# Tuning a minibinder against a flavodoxin-like protein

The target is a flavodoxin-like domain-containing protein from Bacillota.

Target sequence: MKYAVVYCSHTGNTKRVAEAIAQVIPAEDMLYFGIPDMDATKDADVIFAGFWTDKGSCPSALLDYFSSLHNKQIVLFGTCGFGGSAEYYDMILQRVSAFIEDDCTYVDGFMCQGKMPMELRERYERAKEDPKKIERILDNFDMALSHPDENDLRQAKAFTQIILRSIA

Starting binder: SMKEIIKKLRKEANELVEKYKALPLDVPLDELYDLGYEAGEFEARAIKALPKANKKQKKQLRKLMYKVHKAVLKRGKEILGF

Here is the predicted structure of the unmutated complex.
């Protein structure tokens, strides 16, 4: 089995998760690590594809890449600015996986929280909305500041180990 | 019929794209997120249709989802500043 890890990252959060995943994959089996690139990944059997999101969107560069993939096994990973339940993260993964072509297989996915830009926090602080709603949003922002944390990266590695055993 | 479903979804997609383009940069965050909910409901209907569609129709559905997705990302980035 030959592997590639591709990611789209805004503030480096998704890249950190991608790096953790790559540490688990045997170096002799890793064909490519970087931004989406069809030519560089064409010989991979399994693609780990990473994205960032705030509400279930993913970068268009990743969706463009998915349209070029055929006969691949695809494992998704991502970072989300809003913390949430496993159900919420599964909904995000389902939405992104819908862009994968029919001749590809969605294997499984991993999500964790990632820090949001400080500029966004400042916008929420100035927003003229329900104070209790704004307080919850700012609490989420502050919780997200430390993510992805070491526990998140450990979980990404454990997830990857399970995937490698299930595919092999 | 799947042709009627795609026709309705194409109209919704075009309307959503125009709504995103029309958002002011200082839009209240609640209004941005309300439109995001509408886009999510569109996507859910398109995803529900995918298993029932033939190969050509699936490409049409994914193209519509992609069109809305790009509009959401482009305008959201401009409004939120990243």
């Amino acid at each position: 089995m030959k592997y590639a890890v591709v990611y789209c990252s805004h503030t480096g959060n998704t890249k950190r998760v991608a790096e953790a995943i790559a540490q688990v994959i045997p170096a002799e089996d890793m064909l490519y690590f970087g931004i989406p690139d069809m030519d560089a990944t064409k010989d991979a059997d399994v693609i780990f594809a990473g994205f960032w999101t705030d509400k279930g969107s993913c970068p268009s560069a990743l969706l463009d890449y998915f349209s070029s993939l055929h006969n691949k096994q695809i494992v998704l990973f991502g970072t989300c600015g809003f913390g949430g339940s496993a159900e919420y993260y599964d909904m995000i993964l389902q939405r992104v996986s819908a862009f994968i072509e029919d001749d590809c297989t969605y294997v499984d996915g991993f999500m964790c929280q990632g820090k949001m830009p400080m500029e966004l926090r400042e916008r929420y602080e100035r927003a003229k909305e329900d104070p209790k709603k704004i307080e919850r949003i700012l609490d989420n922002f502050d919780m997200a500041l430390s993510h992805p944390d070491e526990n998140d990266l450990r979980q990404a590695k454990a997830f990857t180990q399970i995937i490698l055993r299930s595919i092999a | 019929s799947m042709k009627e479903i795609i026709k309705k979804l194409r109209k919704e997609a075009n309307e959503l794209v125009e709504k995103y383009k029309a958002l002011p940069l200082d839009v209240p965050l609640d209004e941005l997120y309300d439109l995001g909910y509408e886009a999510g409901e569109f996507e859910a209907r398109a995803i529900k249709a995918l298993p029932k569609a033939n190969k050509k129709q699936k490409k049409q559905l994914r193209k519509l989802m992609y069109k809305v997705h790009k509009a959401v990302l482009k305008r959201g980035k401009e409004i939120l500043g990243f």

All structures and binding effects here are computed, not measured.

## Y33->L + M65->L

Problem: Is Y33->L + M65->L harmful or helpful to the complex?

Solution: Harmful, the prediction says. Leucines replace a tyrosine in the binder's second helix and a methionine in its third. Neither design docks reliably, so contacts cannot explain the drop. The starting binder remains the parent sequence.

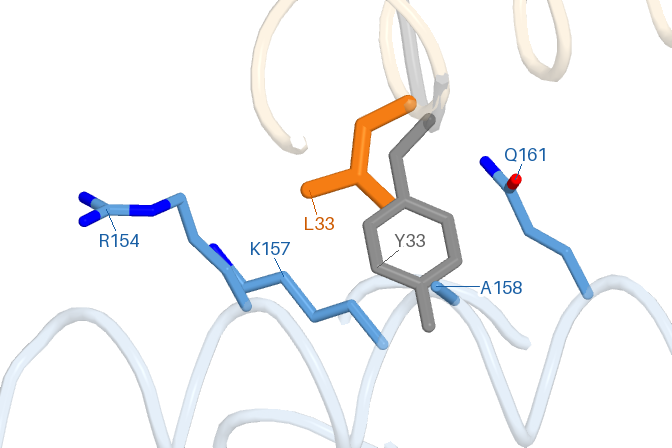
Y33->L near target R154, K157, A158 and Q161, with the old binder overlaid on the new pose (old side chain gray, new orange, target residues blue). Here and below, any dashes link polar atoms that lie close in one sampled model; the discussion ignores those that don't recur across predictions.

## Y33->L

Problem: What's the binding verdict on Y33->L alone?

Solution: Unfavorable: weaker predicted binding. Trading the aromatic ring and hydroxyl for leucine is a setback by itself, though the pose is too uncertain to say why.

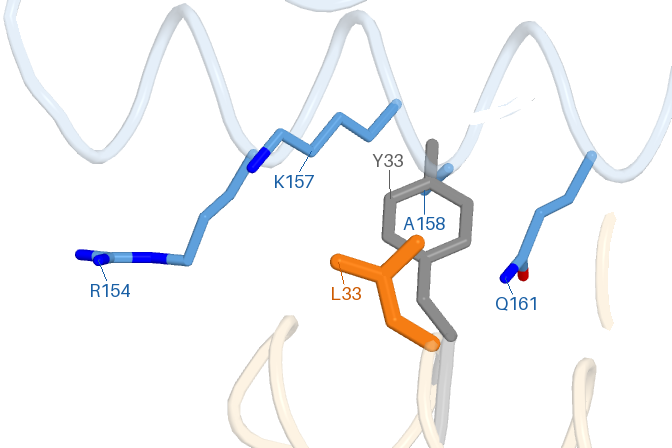
Y33->L near target R154, K157, A158 and Q161, with the old binder overlaid on the new pose.

## R62->L + Y66->I

Problem: Is R62->L + Y66->I expected to increase affinity?

Solution: No; a decrease is expected. Both changes strip hydrogen-bonding groups from the binder's third helix. Their effects cannot be separated, and there is no dependable pose to inspect.

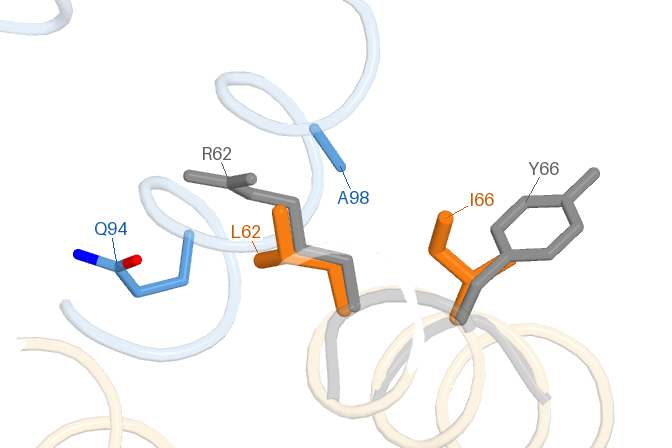
R62->L + Y66->I near target Q94 and A98, with the old binder overlaid on the new pose.

## I5->T + Y33->L

Problem: What is the predicted binding consequence of I5->T + Y33->L?

Solution: Decline. A more polar residue in the binder's first helix fails to rescue Y33->L, and the docking stays unresolved.

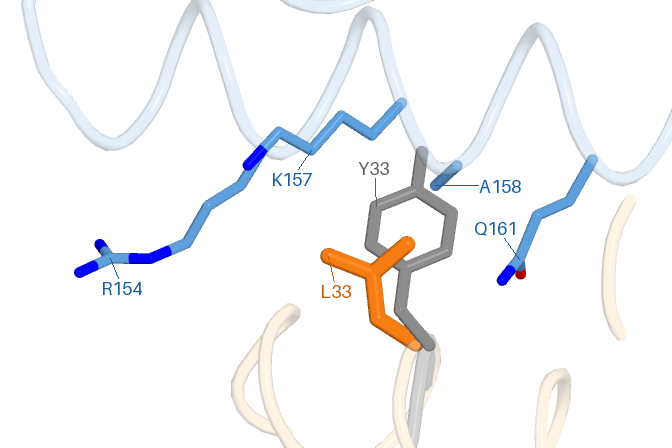
Y33->L beside target R154, K157, A158 and Q161, with the old binder overlaid on the new pose.

## H69->S

Problem: Is the H69->S variant a weaker or stronger partner for the target?

Solution: Weaker, as modelled. Serine offers less reach and surface than histidine on the binder's third helix, but no trustworthy contacts confirm that as the cause. The parent sequence is still the starting binder.

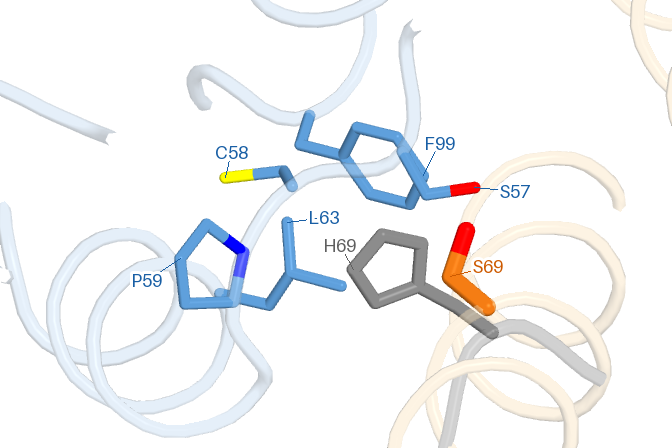
H69->S with target S57, C58, P59, L63 and F99.

## D30->S + Y33->D

Problem: Does D30->S + Y33->D harm or help the complex?

Solution: It is predicted to help, and the binder now adopts a well-defined pose. On its second helix, S30 hydrogen-bonds to target E129 through both backbone and side chain, while D33 forms salt bridges with target K55 and K133.

Moving a negative charge away from a glutamate and toward two lysines plausibly suits this patch, although neither change can take sole credit. Both enter the parent sequence.

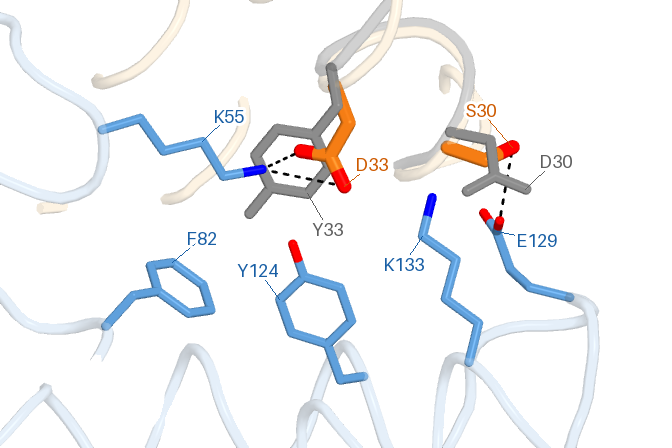
D30->S + Y33->D with target K55, F82, Y124, E129 and K133.

## R62->W + H69->L

Problem: What's the binding verdict on R62->W + H69->L?

Solution: Unfavorable: much weaker predicted binding. In the parent sequence, binder R62 forms salt bridges with target E101 and D102, hydrogen-bonds to the backbone of A98 and I100, and rests against F99. Binder H69 nestles against target S57, C58 and L63, hydrogen-bonding to the C58 backbone.

Tryptophan lacks the charge and leucine the polar ring, which may be why the variant no longer docks convincingly.

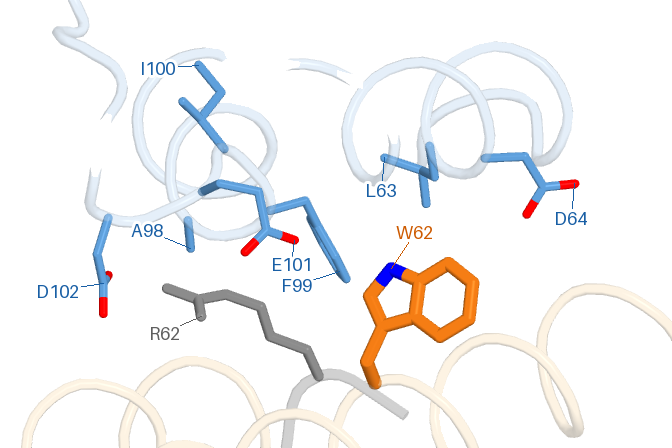
R62->W with target A98, F99, I100, E101 and D102, among others.

## I47->K

Problem: Is I47->K expected to increase affinity?

Solution: No; a large decrease is expected. I47, on the binder's second helix, lies against target R95 and A98, and with lysine the pose becomes uncertain. A likely reason is that a nonpolar contact gives way to a positive charge beside an arginine.

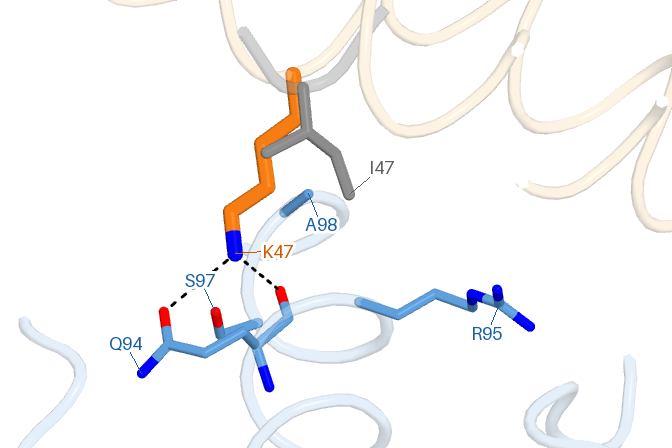
I47->K with target Q94, R95, S97 and A98.

## R62->Y + H69->V

Problem: Is the R62->Y + H69->V variant a weaker or stronger partner?

Solution: Weaker, by prediction, and without a settled pose. Tyrosine cannot form salt bridges with target E101 and D102, and valine's side chain cannot hydrogen-bond to target C58. Either loss could be responsible. The parent sequence keeps R62 and H69.

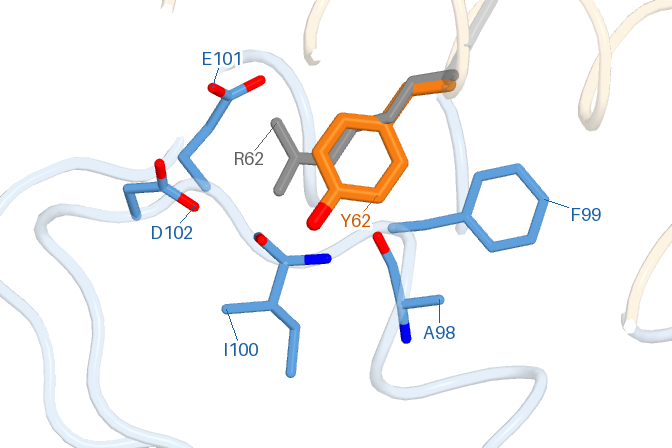
R62->Y near target A98 through D102, with the variant overlaid on the earlier design's pose.

## L73->K

Problem: What is the predicted binding consequence of L73->K?

Solution: Improvement. On the binder's third helix, L73 leans on target S57, whereas K73 only grazes the stretch from S57 to S60. Binder H69 shifts its packing from target S57 to S60 and gains a hydrogen bond there. The salt bridges from binder D33 to target K133 and from binder R62 to target E101 disappear.

Lysine may suit this polar loop better, but the contacts do not clearly explain the gain. K73 joins the parent sequence.

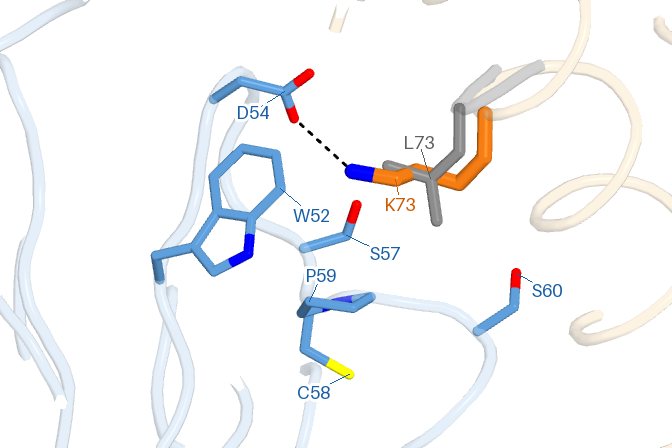
L73->K with target W52, D54 and S57 through S60.

## L29->E

Problem: Is L29->E harmful or helpful to the complex?

Solution: Neither; it is predicted to be roughly neutral. L29, on the binder's second helix, sits against target R123 and Y124, and its backbone hydrogen-bonds to target E129. Glutamate keeps only Y124 but adds a salt bridge to target K55, while binder D33 regains target K133. Gains and losses seem to cancel, and L29 stays.

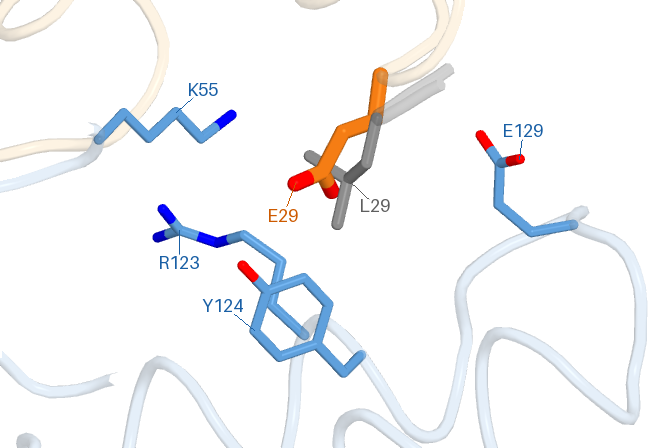
L29->E with target K55, R123, Y124 and E129.

## E43->Y

Problem: What's the binding verdict on E43->Y?

Solution: Favorable: much stronger predicted binding. E43, on the binder's second helix, both lies against target R95 and forms a salt bridge with it. Tyrosine keeps the packing without the charge. Elsewhere, binder L50 meets target A98, binder V72 meets target K55, and binder R62 recovers target E101, although binder H69 loses its hydrogen bond to target C58.

An aromatic ring offers arginine a broad face, which may seat the whole binder better. Y43 is carried forward.

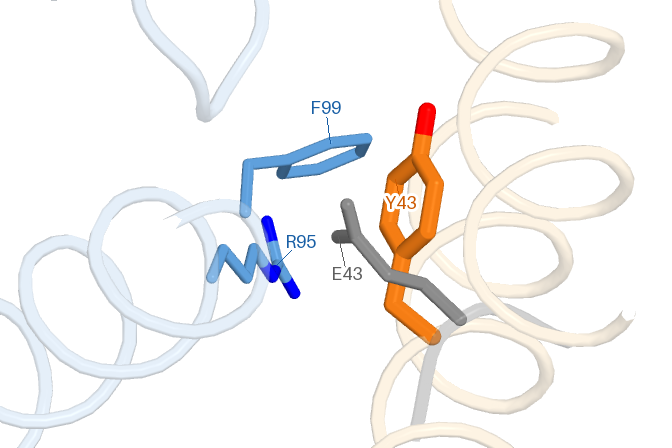
E43->Y with target R95 and F99.

## P28->R

Problem: Is P28->R expected to increase affinity?

Solution: No; no real change is expected. P28, in a binder loop, just brushes target E129. Arginine forms a salt bridge with it and lies along target K128, which also pairs with binder D26. However, binder V72 leaves target K55, and binder K73 loses the hydrogen bonds it now makes to the backbone of target D54 and C58. The trade appears even, so P28 stays.

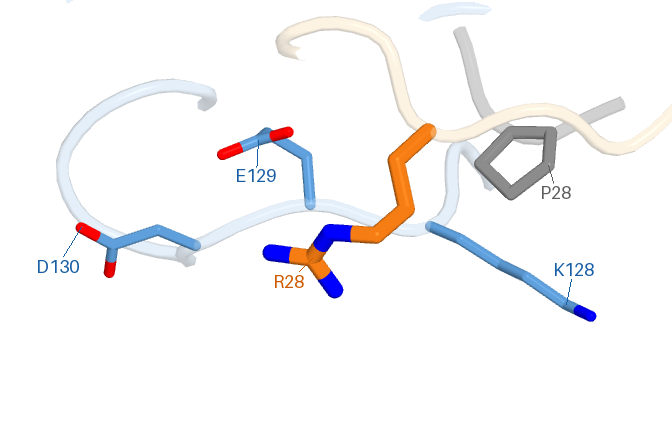
P28->R with target K128, E129 and D130.

## K77->D

Problem: What is the predicted binding consequence of K77->D?

Solution: Decline. This position on the binder's third helix makes little contact: lysine skims target K55, and aspartate skims target W52. The cost may arise at binder K73, which loses its salt bridge and hydrogen bond to target D54, and binder V72, which loses target K55. New contacts from binder D33, I47 and H69 apparently fail to compensate, and the change is dropped.

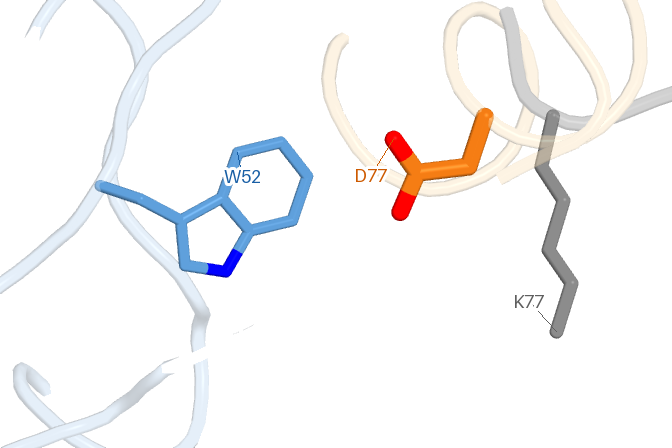
K77->D with target W52.

## L29->P + R62->L

Problem: Is the L29->P + R62->L variant a weaker or stronger partner?

Solution: Far weaker, as modelled. Binder P29 contacts target Y124, A127 and E129, but proline has no backbone NH, and the hydrogen bond to E129 vanishes. Binder L62 hardly reaches target A98 and F99, losing arginine's salt bridges and hydrogen bonds. Binder L25 and V27 gain backbone hydrogen bonds to target R123, seemingly too little in return. Either change could drive the loss, and neither is kept.

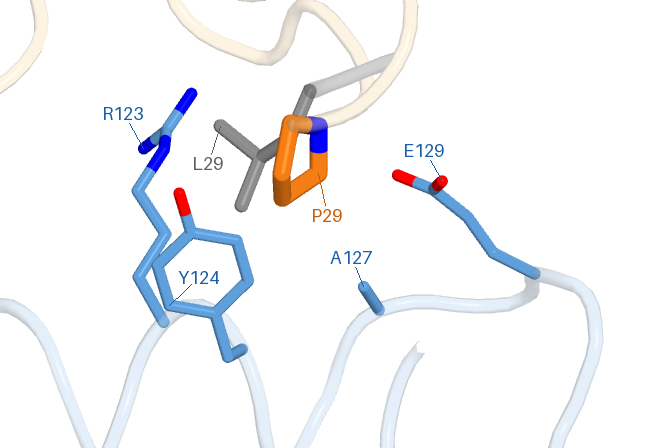
L29->P with target R123, Y124, A127 and E129.

## L29->Y

Problem: Does L29->Y harm or help the complex?

Solution: Neither; predicted binding is about the same. Tyrosine swaps contact with target R123 for A127 while preserving the Y124 packing and the backbone hydrogen bond to E129, probably a like-for-like exchange. The parent sequence keeps L29.

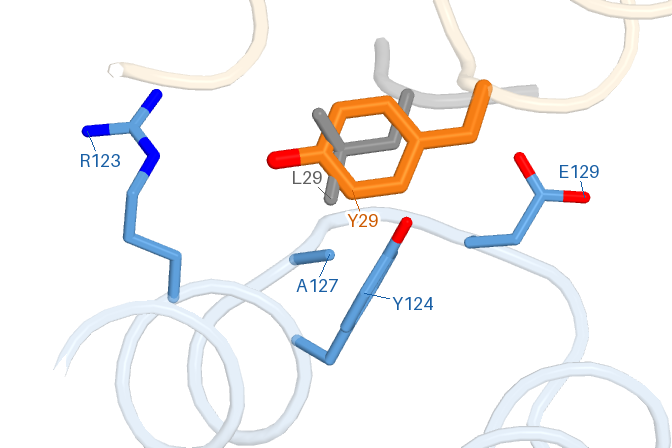
L29->Y with target R123, Y124, A127 and E129.

## What this target wants from a binder

The best design carries D30->S + Y33->D + E43->Y + L73->K and is predicted to bind far better than the start, with a well-defined interface.

Final binder: SMKEIIKKLRKEANELVEKYKALPLDVPLSELDDLGYEAGEFYARAIKALPKANKKQKKQLRKLMYKVHKAVKKRGKEILGF

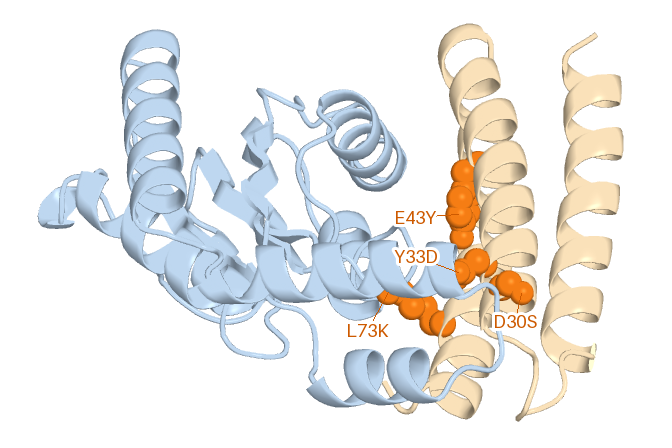
The final complex, with the target pale blue, the binder pale orange and the side chains that differ from the start as orange spheres.

On the binder's second helix, the predictions favor an aromatic and nonpolar face: Y43 and I47 against target R95, and L50 against target A98. Tyrosine clearly beats a salt-bridging glutamate at 43, and lysine at 47 is best avoided. Binder S30 and D33 are favored as a pair, though D33's salt bridges do not persist in the final complex; leucine at 33 is disfavored. Binder position 29 accepts leucine, glutamate or tyrosine against target Y124.

On the third helix, the predictions favor arginine at 62 for target E101 and D102, histidine at 69 for target S60 and L63, and lysine at 73 for target D54 and the nearby backbone. In support, binder M65 and Y66 cover target F99, and binder K58 pairs with target D102. Every variant replacing binder R62 or H69 fares worse, though R62 is never changed alone. The predictions therefore favor keeping both, and avoiding aspartate at binder position 77.